Student: Which surface of the target does this nanobody cover?

Tutor: The target is a DUF3168 domain-containing protein, and the modelled site consists mostly of helices and loops, mixing hydrophobic, polar and charged side chains. All the structures and outcomes here are predictions, untested by experiment.

Student: Here is the target sequence: MATKSPQQQIYDAVFSASLNLGFDTYDYLPADSADYPFVFVGEQMNSDRRTKRFLYGEVHQTVHVYAIQRNGEQPQGTNRAAFMGMIDELKVEMRKIKRTDNFKIIEQGINDQILLDTSTSTALLHGVVEVHFLFH

And here is the starting nanobody: EVQLVESGGGVVQPGGSLRLSCAASGFTIGTNPMYWYRQAAGIERELIAAILRDGSLHYVDSVKGRFTISRDNSENTMYLQMNSLRAEDTGLYYCATKNREGNSPGDIYWGQGTLVTVSS

Here is the predicted structure of the unmutated complex.
């Protein structure tokens, strides 16, 4: 049985980090009936290099956070400051990833942006978080 | 107050089965994500399975195909059916919940744990 790829091991670690924070977490974008807030662990951009004994490289993992934006029709939604708090919790948890089963992990940086998503009838705050991991 | 009580642990031979229960009180289980964790001696607690509010299920690879998480909302109880048990499954099994109401962080709540020993 081949060992899971470093990309898959990192993906699973990020997925578990989100679940540990109490987010509903998906590896696909859920249907409109999903409860907010939720996290979608999205695409990866990868590069790796193999030596005689080691696989090493880097993974850019994208993570999406969705929450209802507070407004007159949705007074229980979130504002930008509270939403940034949710993103910050996720960043802290992802920085704790120091190893997977077969690899040591070094977090190299996290970028995030917040978008207003009006693609549905309900206005959403959409966080896009990109984490840069090195594995060896 | 939120309380979680695990039961169903015991000693079993490799290849055997156990069913763990997590009885919840102080909240309705269908309104929170629910988790099973396990802890082997000398190791941090690890997440092994989750059931989300909408009923979606998630498992770590080491238990996929062998363990099944479920809940019975009428009994306010979550279950973990463990089949094809292996020695590496030995450990203390905890149920847990975190409440993320209204985009706020929730508190994490743990049960006391139930011991599973797989040995020949």
């Amino acid at each position: 049985m081949a060992t899971k790829s470093p990309q898959q091991q990192i993906y699973d670690a990020v997925f578990s980090a989100s679940l540990n924070l109490g987010f509903d977490t998906y590896d696909y974008l859920p249907a409109d009936s999903a409860d907010y807030p939720f996290v979608f662990v999205g695409e990866q951009m990868n590069s790796d290099r193999r030596t005689k004994r080691f696989l090493y490289g880097e993974v850019h993992q994208t993570v999406h956070v969705y929450a209802i934006q507070r407004n007159g029709e949705q007074p229980q939604g979130t504002n930008r400051a509270a939403f940034m708090g949710m993103i910050d919790e996720l960043k802290v948890e992802m920085r704790k990833i120091k190893r997977t089963d077969n690899f040591k992990i070094i977090e190299q940086g996290i970028n995030d942006q917040i978008l207003l998503d009006t693609s549905t009838s309900t206005a959403l705050l959409h966080g896009v978080v990109e984490v840069h991991f090195l594995f060896h | 107050e939120v309380q979680l009580v695990e039961s169903g642990g015991g000693v079993v031979q490799p290849g055997g089965s156990l069913r763990l229960s997590c009885a919840a009180s102080g909240f309705t289980i269908g309104t929170n994500p629910m988790y099973w964790y396990r802890q082997a001696a000398g190791i941090e607690r690890e997440l092994i399975a989750a059931i989300l509010r909408d009923g979606s299920l998630h498992y770590v690879d080491s238990v996929k195909g062998r363990f099944t998480i479920s809940r019975d909302n009428s009994e306010n109880t979550m279950y973990l059916q463990m089949n094809s048990l292996r020695a590496e499954d030995t450990g203390l099994y905890y149920c847990a919940t975190k409440n993320r109401e209204g985009n706020s962080p929730g508190d994490i709540y743990w049960g006391q744990g139930t011991l599973v020993t797989v040995s020949s």

What does the first step, Y35W + R100L, do?

Tutor: Computed binding goes down against the start, which remains the baseline, our best design so far. The binder gains a larger ring in CDR1 and loses a positive charge in CDR3. Neither design is placed reliably on the target, so contacts cannot explain the drop.

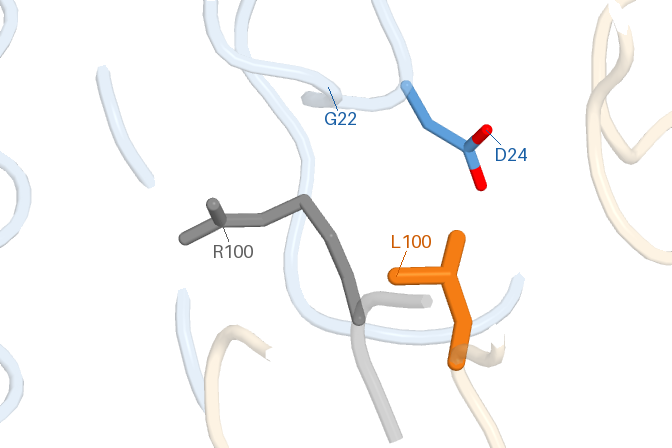
R100L near target Gly22 and Asp24, with the old binder overlaid on the new pose, the old side chain gray, the new one orange and target residues blue. The close-ups each come from a single predicted structure, whose polar contacts are dashed; the text follows the consensus of the predictions, so the two can differ.

Student: What about A50L + R53F?

Tutor: It goes down in computed binding too. Both substitutions make CDR2 more hydrophobic, but no dependable binding arrangement emerges.

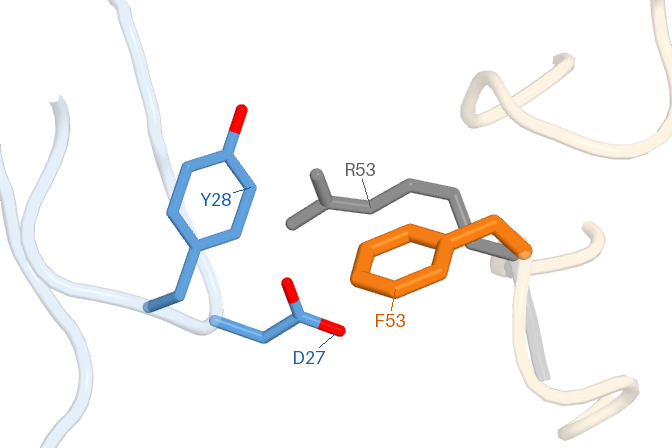
R53F near target Asp27 and Tyr28, with the old binder overlaid on the new pose.

Student: And R53H + D54K, in the same loop?

Tutor: Computed binding falls. A positive side chain becomes mostly neutral and its acidic neighbor turns positive, with the docking still too uncertain to interpret.

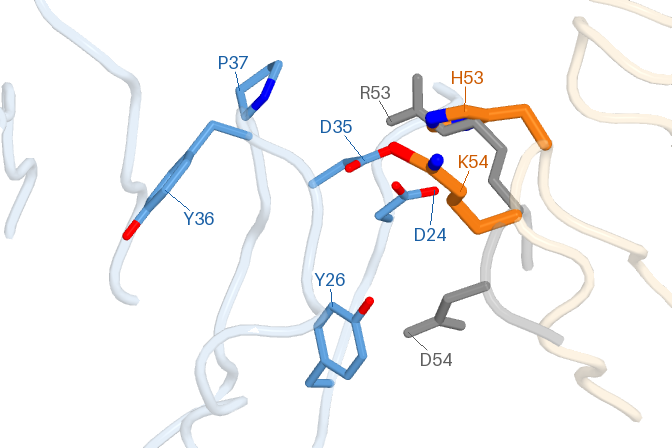
R53H + D54K with target Asp24, Tyr26, Asp35, Tyr36 and Pro37.

Student: How does Y35N fare alone?

Tutor: It sends computed binding down. A small amide replaces the CDR1 aromatic ring, but there are no trustworthy contacts to say why that matters.

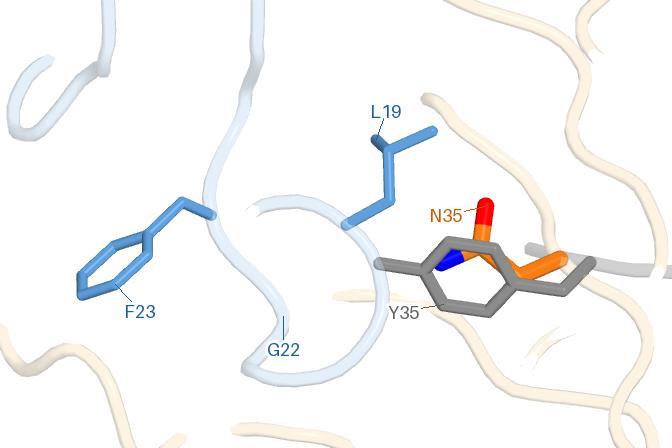
Y35N with target Leu19, Gly22 and Phe23.

Student: What happens with D54V + R100K?

Tutor: Computed binding goes down, so the start stays the baseline. CDR2 loses an acid, while CDR3 keeps its charge on a shorter side chain. The binder's placement remains unresolved.

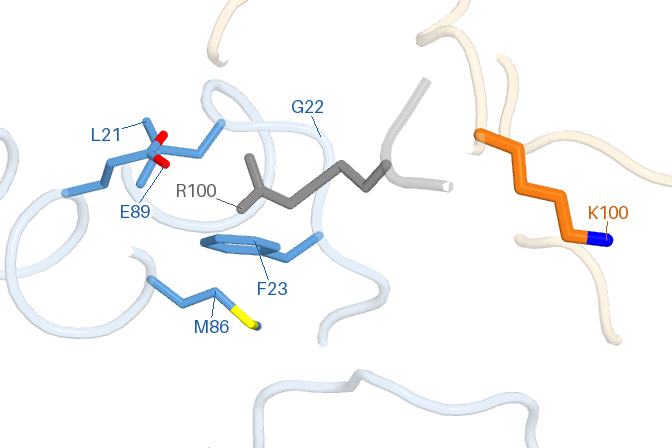
R100K with target Leu21, Gly22, Phe23, Met86 and Glu89.

Student: And K98W, in CDR3?

Tutor: Computed binding goes up, making this the baseline. The binder now has a credible position, with its Trp98 resting against target Leu21 and Gly22. A broad ring probably suits this patch better than a flexible, charged lysine, since glycine leaves the backbone accessible.

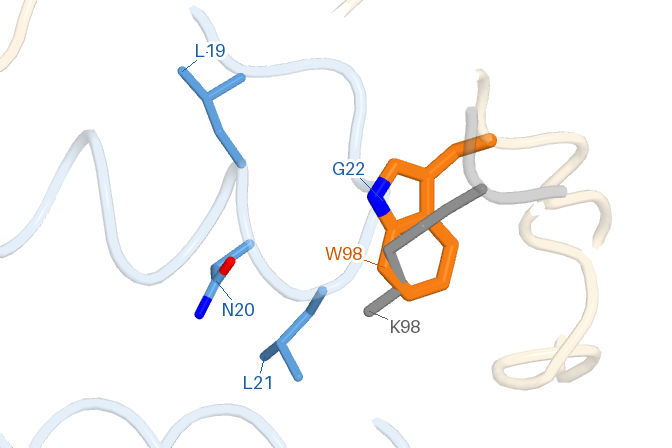
K98W with target Leu19, Asn20, Leu21 and Gly22.

Student: With that carried forward, what does L52D + D54M do?

Tutor: Computed binding drops sharply. In the baseline's CDR2, Leu52 lies against target Phe15 and Leu19, and Asp54 hydrogen-bonds to target Tyr28. The variant has no reliable placement. Putting charge beside a hydrophobic patch and removing a hydrogen bond could both contribute.

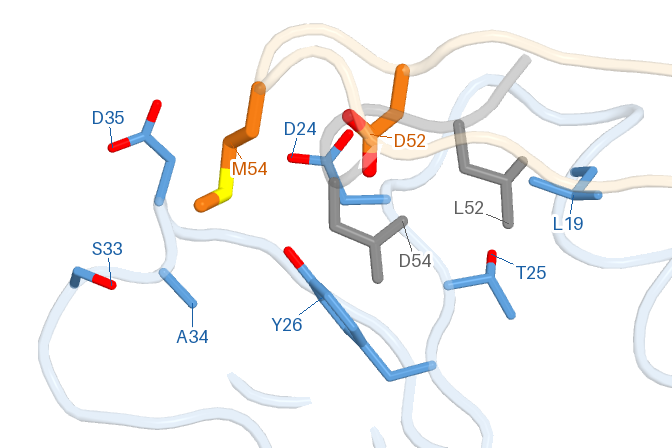
L52D + D54M with target residues including Leu19, Asp24, Tyr26 and Asp35.

Student: What about R53N?

Tutor: That takes computed binding far down. Binder Arg53 sits against target Asp24 and forms a salt bridge with it. Asparagine is shorter and neutral, and the docking becomes uncertain, suggesting that the charge pair matters.

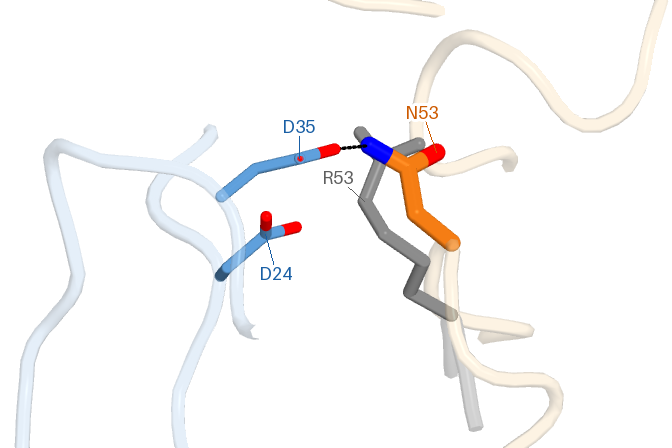
R53N with target Asp24 and Asp35.

Student: And D54V by itself?

Tutor: Computed binding goes down. Valine's side chain cannot replace the hydrogen bond from binder Asp54 to target Tyr28, which may be why the binder no longer settles clearly.

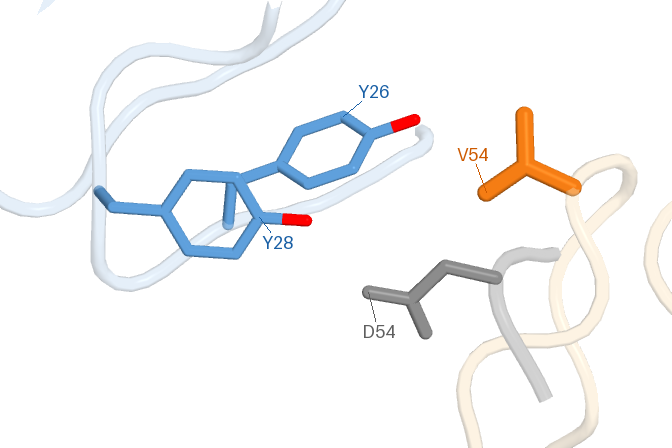
D54V with target Tyr26 and Tyr28.

Student: How about D54E + G102K?

Tutor: This pair lowers computed binding. Glutamate keeps the charge but may be too long for the bond to target Tyr28. In the binder's CDR3, Gly102 only grazes target Pro37 and Thr78, where lysine might crowd the loop. The variant's placement is doubtful, and the two effects cannot be separated.

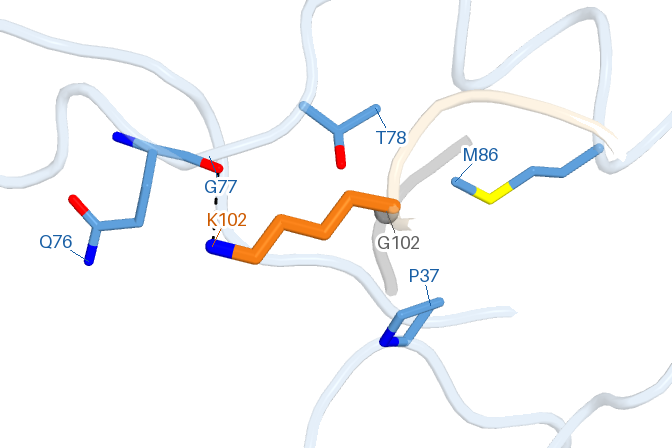
G102K with target Pro37, Gln76, Gly77, Thr78 and Met86.

Student: What does R53K + N103V give?

Tutor: Computed binding rises, and both substitutions join the baseline. Binder Lys53 keeps the salt bridge to target Asp24 and adds one to Asp35. In CDR3, Asn103 only brushes target Ala82 and Met86, whereas valine nestles against both, plus Pro37 and Thr78. Better charge pairing, better hydrophobic fit or both could explain the gain, which comes despite binder Asp61 now approaching the similarly charged target Asp101.

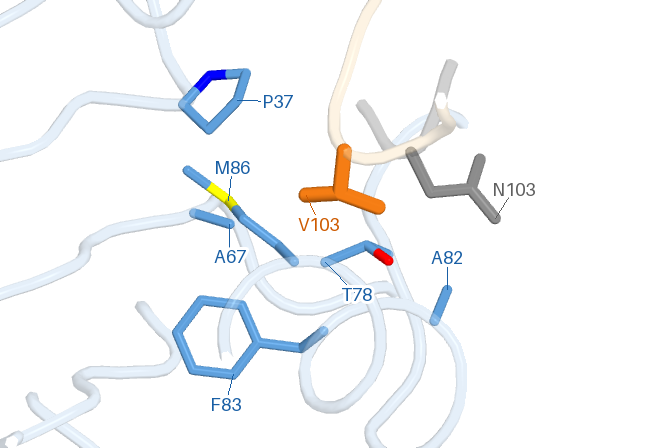
N103V with target Pro37, Ala67, Thr78, Ala82, Phe83 and Met86.

Student: And H58L, in CDR2?

Tutor: Computed binding goes down steeply. Binder His58 lies against target Phe15 and Leu19 while hydrogen-bonding to Ser16. With leucine, no convincing arrangement remains, so hydrophobicity alone seems a poor substitute for a flat, polar ring.

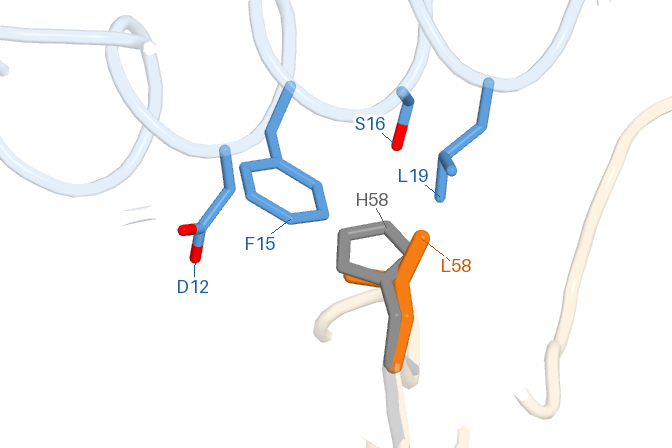
H58L overlaid on the earlier design's pose, with target Asp12, Phe15, Ser16 and Leu19.

Student: What about K53R + W98R?

Tutor: There is a large drop in computed binding. In the baseline, binder Lys53 pairs with target Asp24 and Asp35, and binder Trp98 covers target Asn20, Leu21 and Gly22. The variant cannot be placed reliably. An earlier baseline docks with Arg53, so losing the tryptophan is the likelier cause, though this step does not isolate it.

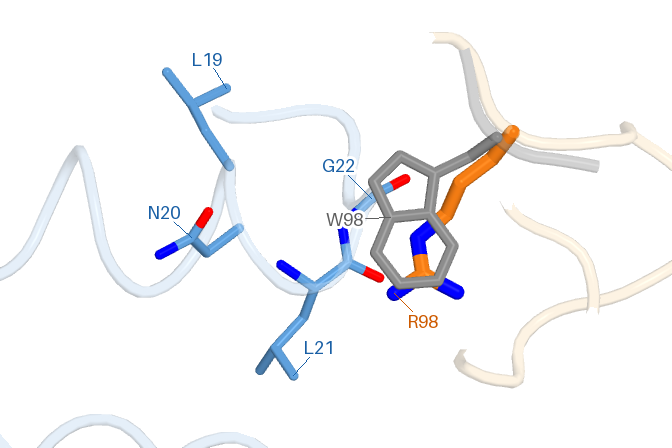
W98R overlaid on the earlier design's pose, with target Leu19, Asn20, Leu21 and Gly22.

Student: How does R100E + G102D fare?

Tutor: Computed binding goes a long way down. Binder Arg100 forms a salt bridge with target Glu89, hydrogen-bonds to the backbone of Leu21 and lies along Gly22 and Phe23. Binder Gly102 just skims target Pro37. The variant loses its defined position, plausibly because the new CDR3 acids give up arginine's interactions and repel the target's acids.

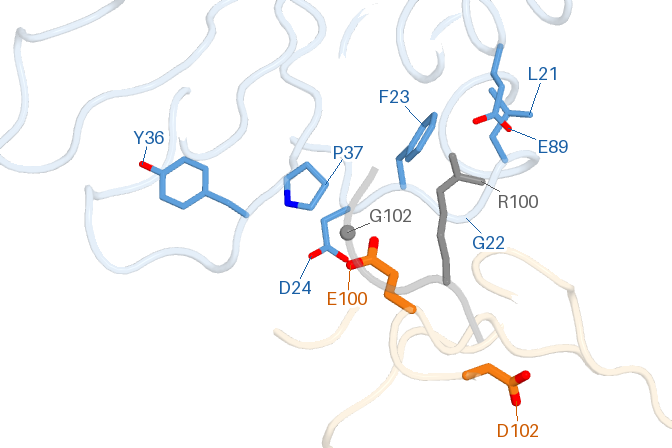
R100E + G102D overlaid on the earlier design's pose, with target residues including Leu21, Phe23, Asp24, Pro37 and Glu89.

Student: And P33N + L57I?

Tutor: Computed binding goes up, and both are kept. In the binder's CDR1, Pro33 hardly reaches target Asp24, while asparagine hydrogen-bonds to it. Neither side chain at CDR2 position 57 makes a lasting target contact. Elsewhere, binder Asp54 switches its hydrogen bond from target Tyr28 to Tyr26, binder Leu52 leaves target Phe15, and binder Lys53 loses its packing against target Asp24 while retaining that salt bridge. The asparagine's bond is a plausible reason, but neither substitution appears alone.

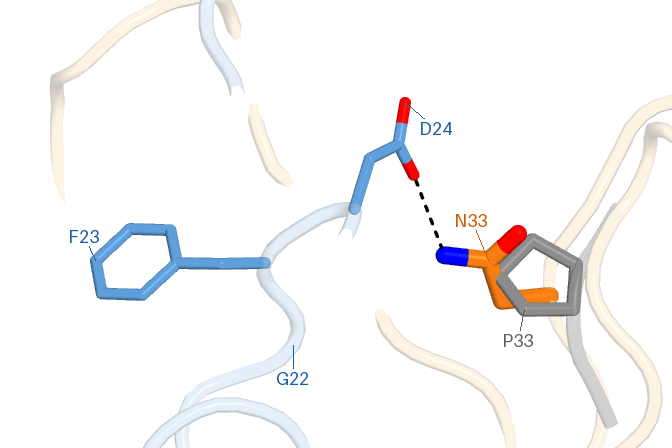
P33N with target Gly22, Phe23 and Asp24.

Student: Which design ranks best overall?

Tutor: The one carrying P33N + R53K + L57I + K98W + N103V. Its computed binding is far above the start's, and its interface is predicted with moderate confidence. Its sequence is: EVQLVESGGGVVQPGGSLRLSCAASGFTIGTNNMYWYRQAAGIERELIAAILKDGSIHYVDSVKGRFTISRDNSENTMYLQMNSLRAEDTGLYYCATWNREGVSPGDIYWGQGTLVTVSS

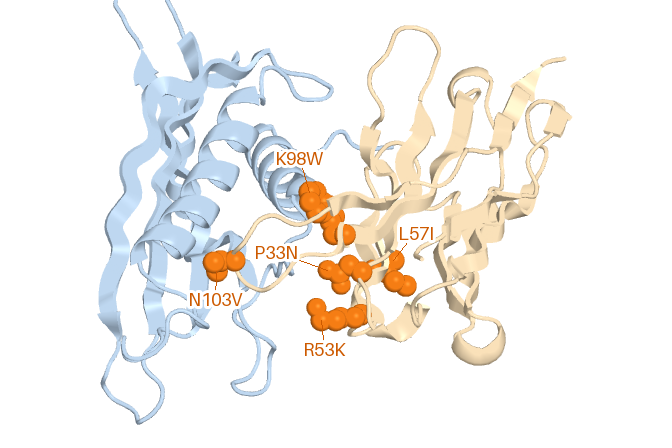
The final complex, with the target pale blue, the binder pale orange and side chains that differ from the start as orange spheres.

Student: So what does this target want from a binder?

Tutor: In the binder's CDR3, the predictions favor a broad aromatic at 98 over target Asn20 to Gly22, arginine at 100 reaching target Glu89 and the Leu21 backbone, and a compact hydrophobic residue at 103 among target Pro37, Thr78, Ala82, Phe83 and Met86.

In the other binder loops, they favor a positive charge at 53 and possibly a hydrogen-bond donor at 33, both facing target Asp24. They also favor aspartate at 54 for a target tyrosine, and histidine at 58 against target Phe15 and Leu19.

The framework takes part too: binder Tyr37 hydrogen-bonds to target Asn20, binder Leu47 meets target Leu19, and binder Asp61 pairs with target Lys4, though like charges remain close together there.

The predictions argue against neutralizing binder position 53, replacing Asp54 or putting leucine at 58. With less certainty, because those substitutions come in pairs, they also disfavor an acid at 52 or 100 and charged side chains at 98 or 102.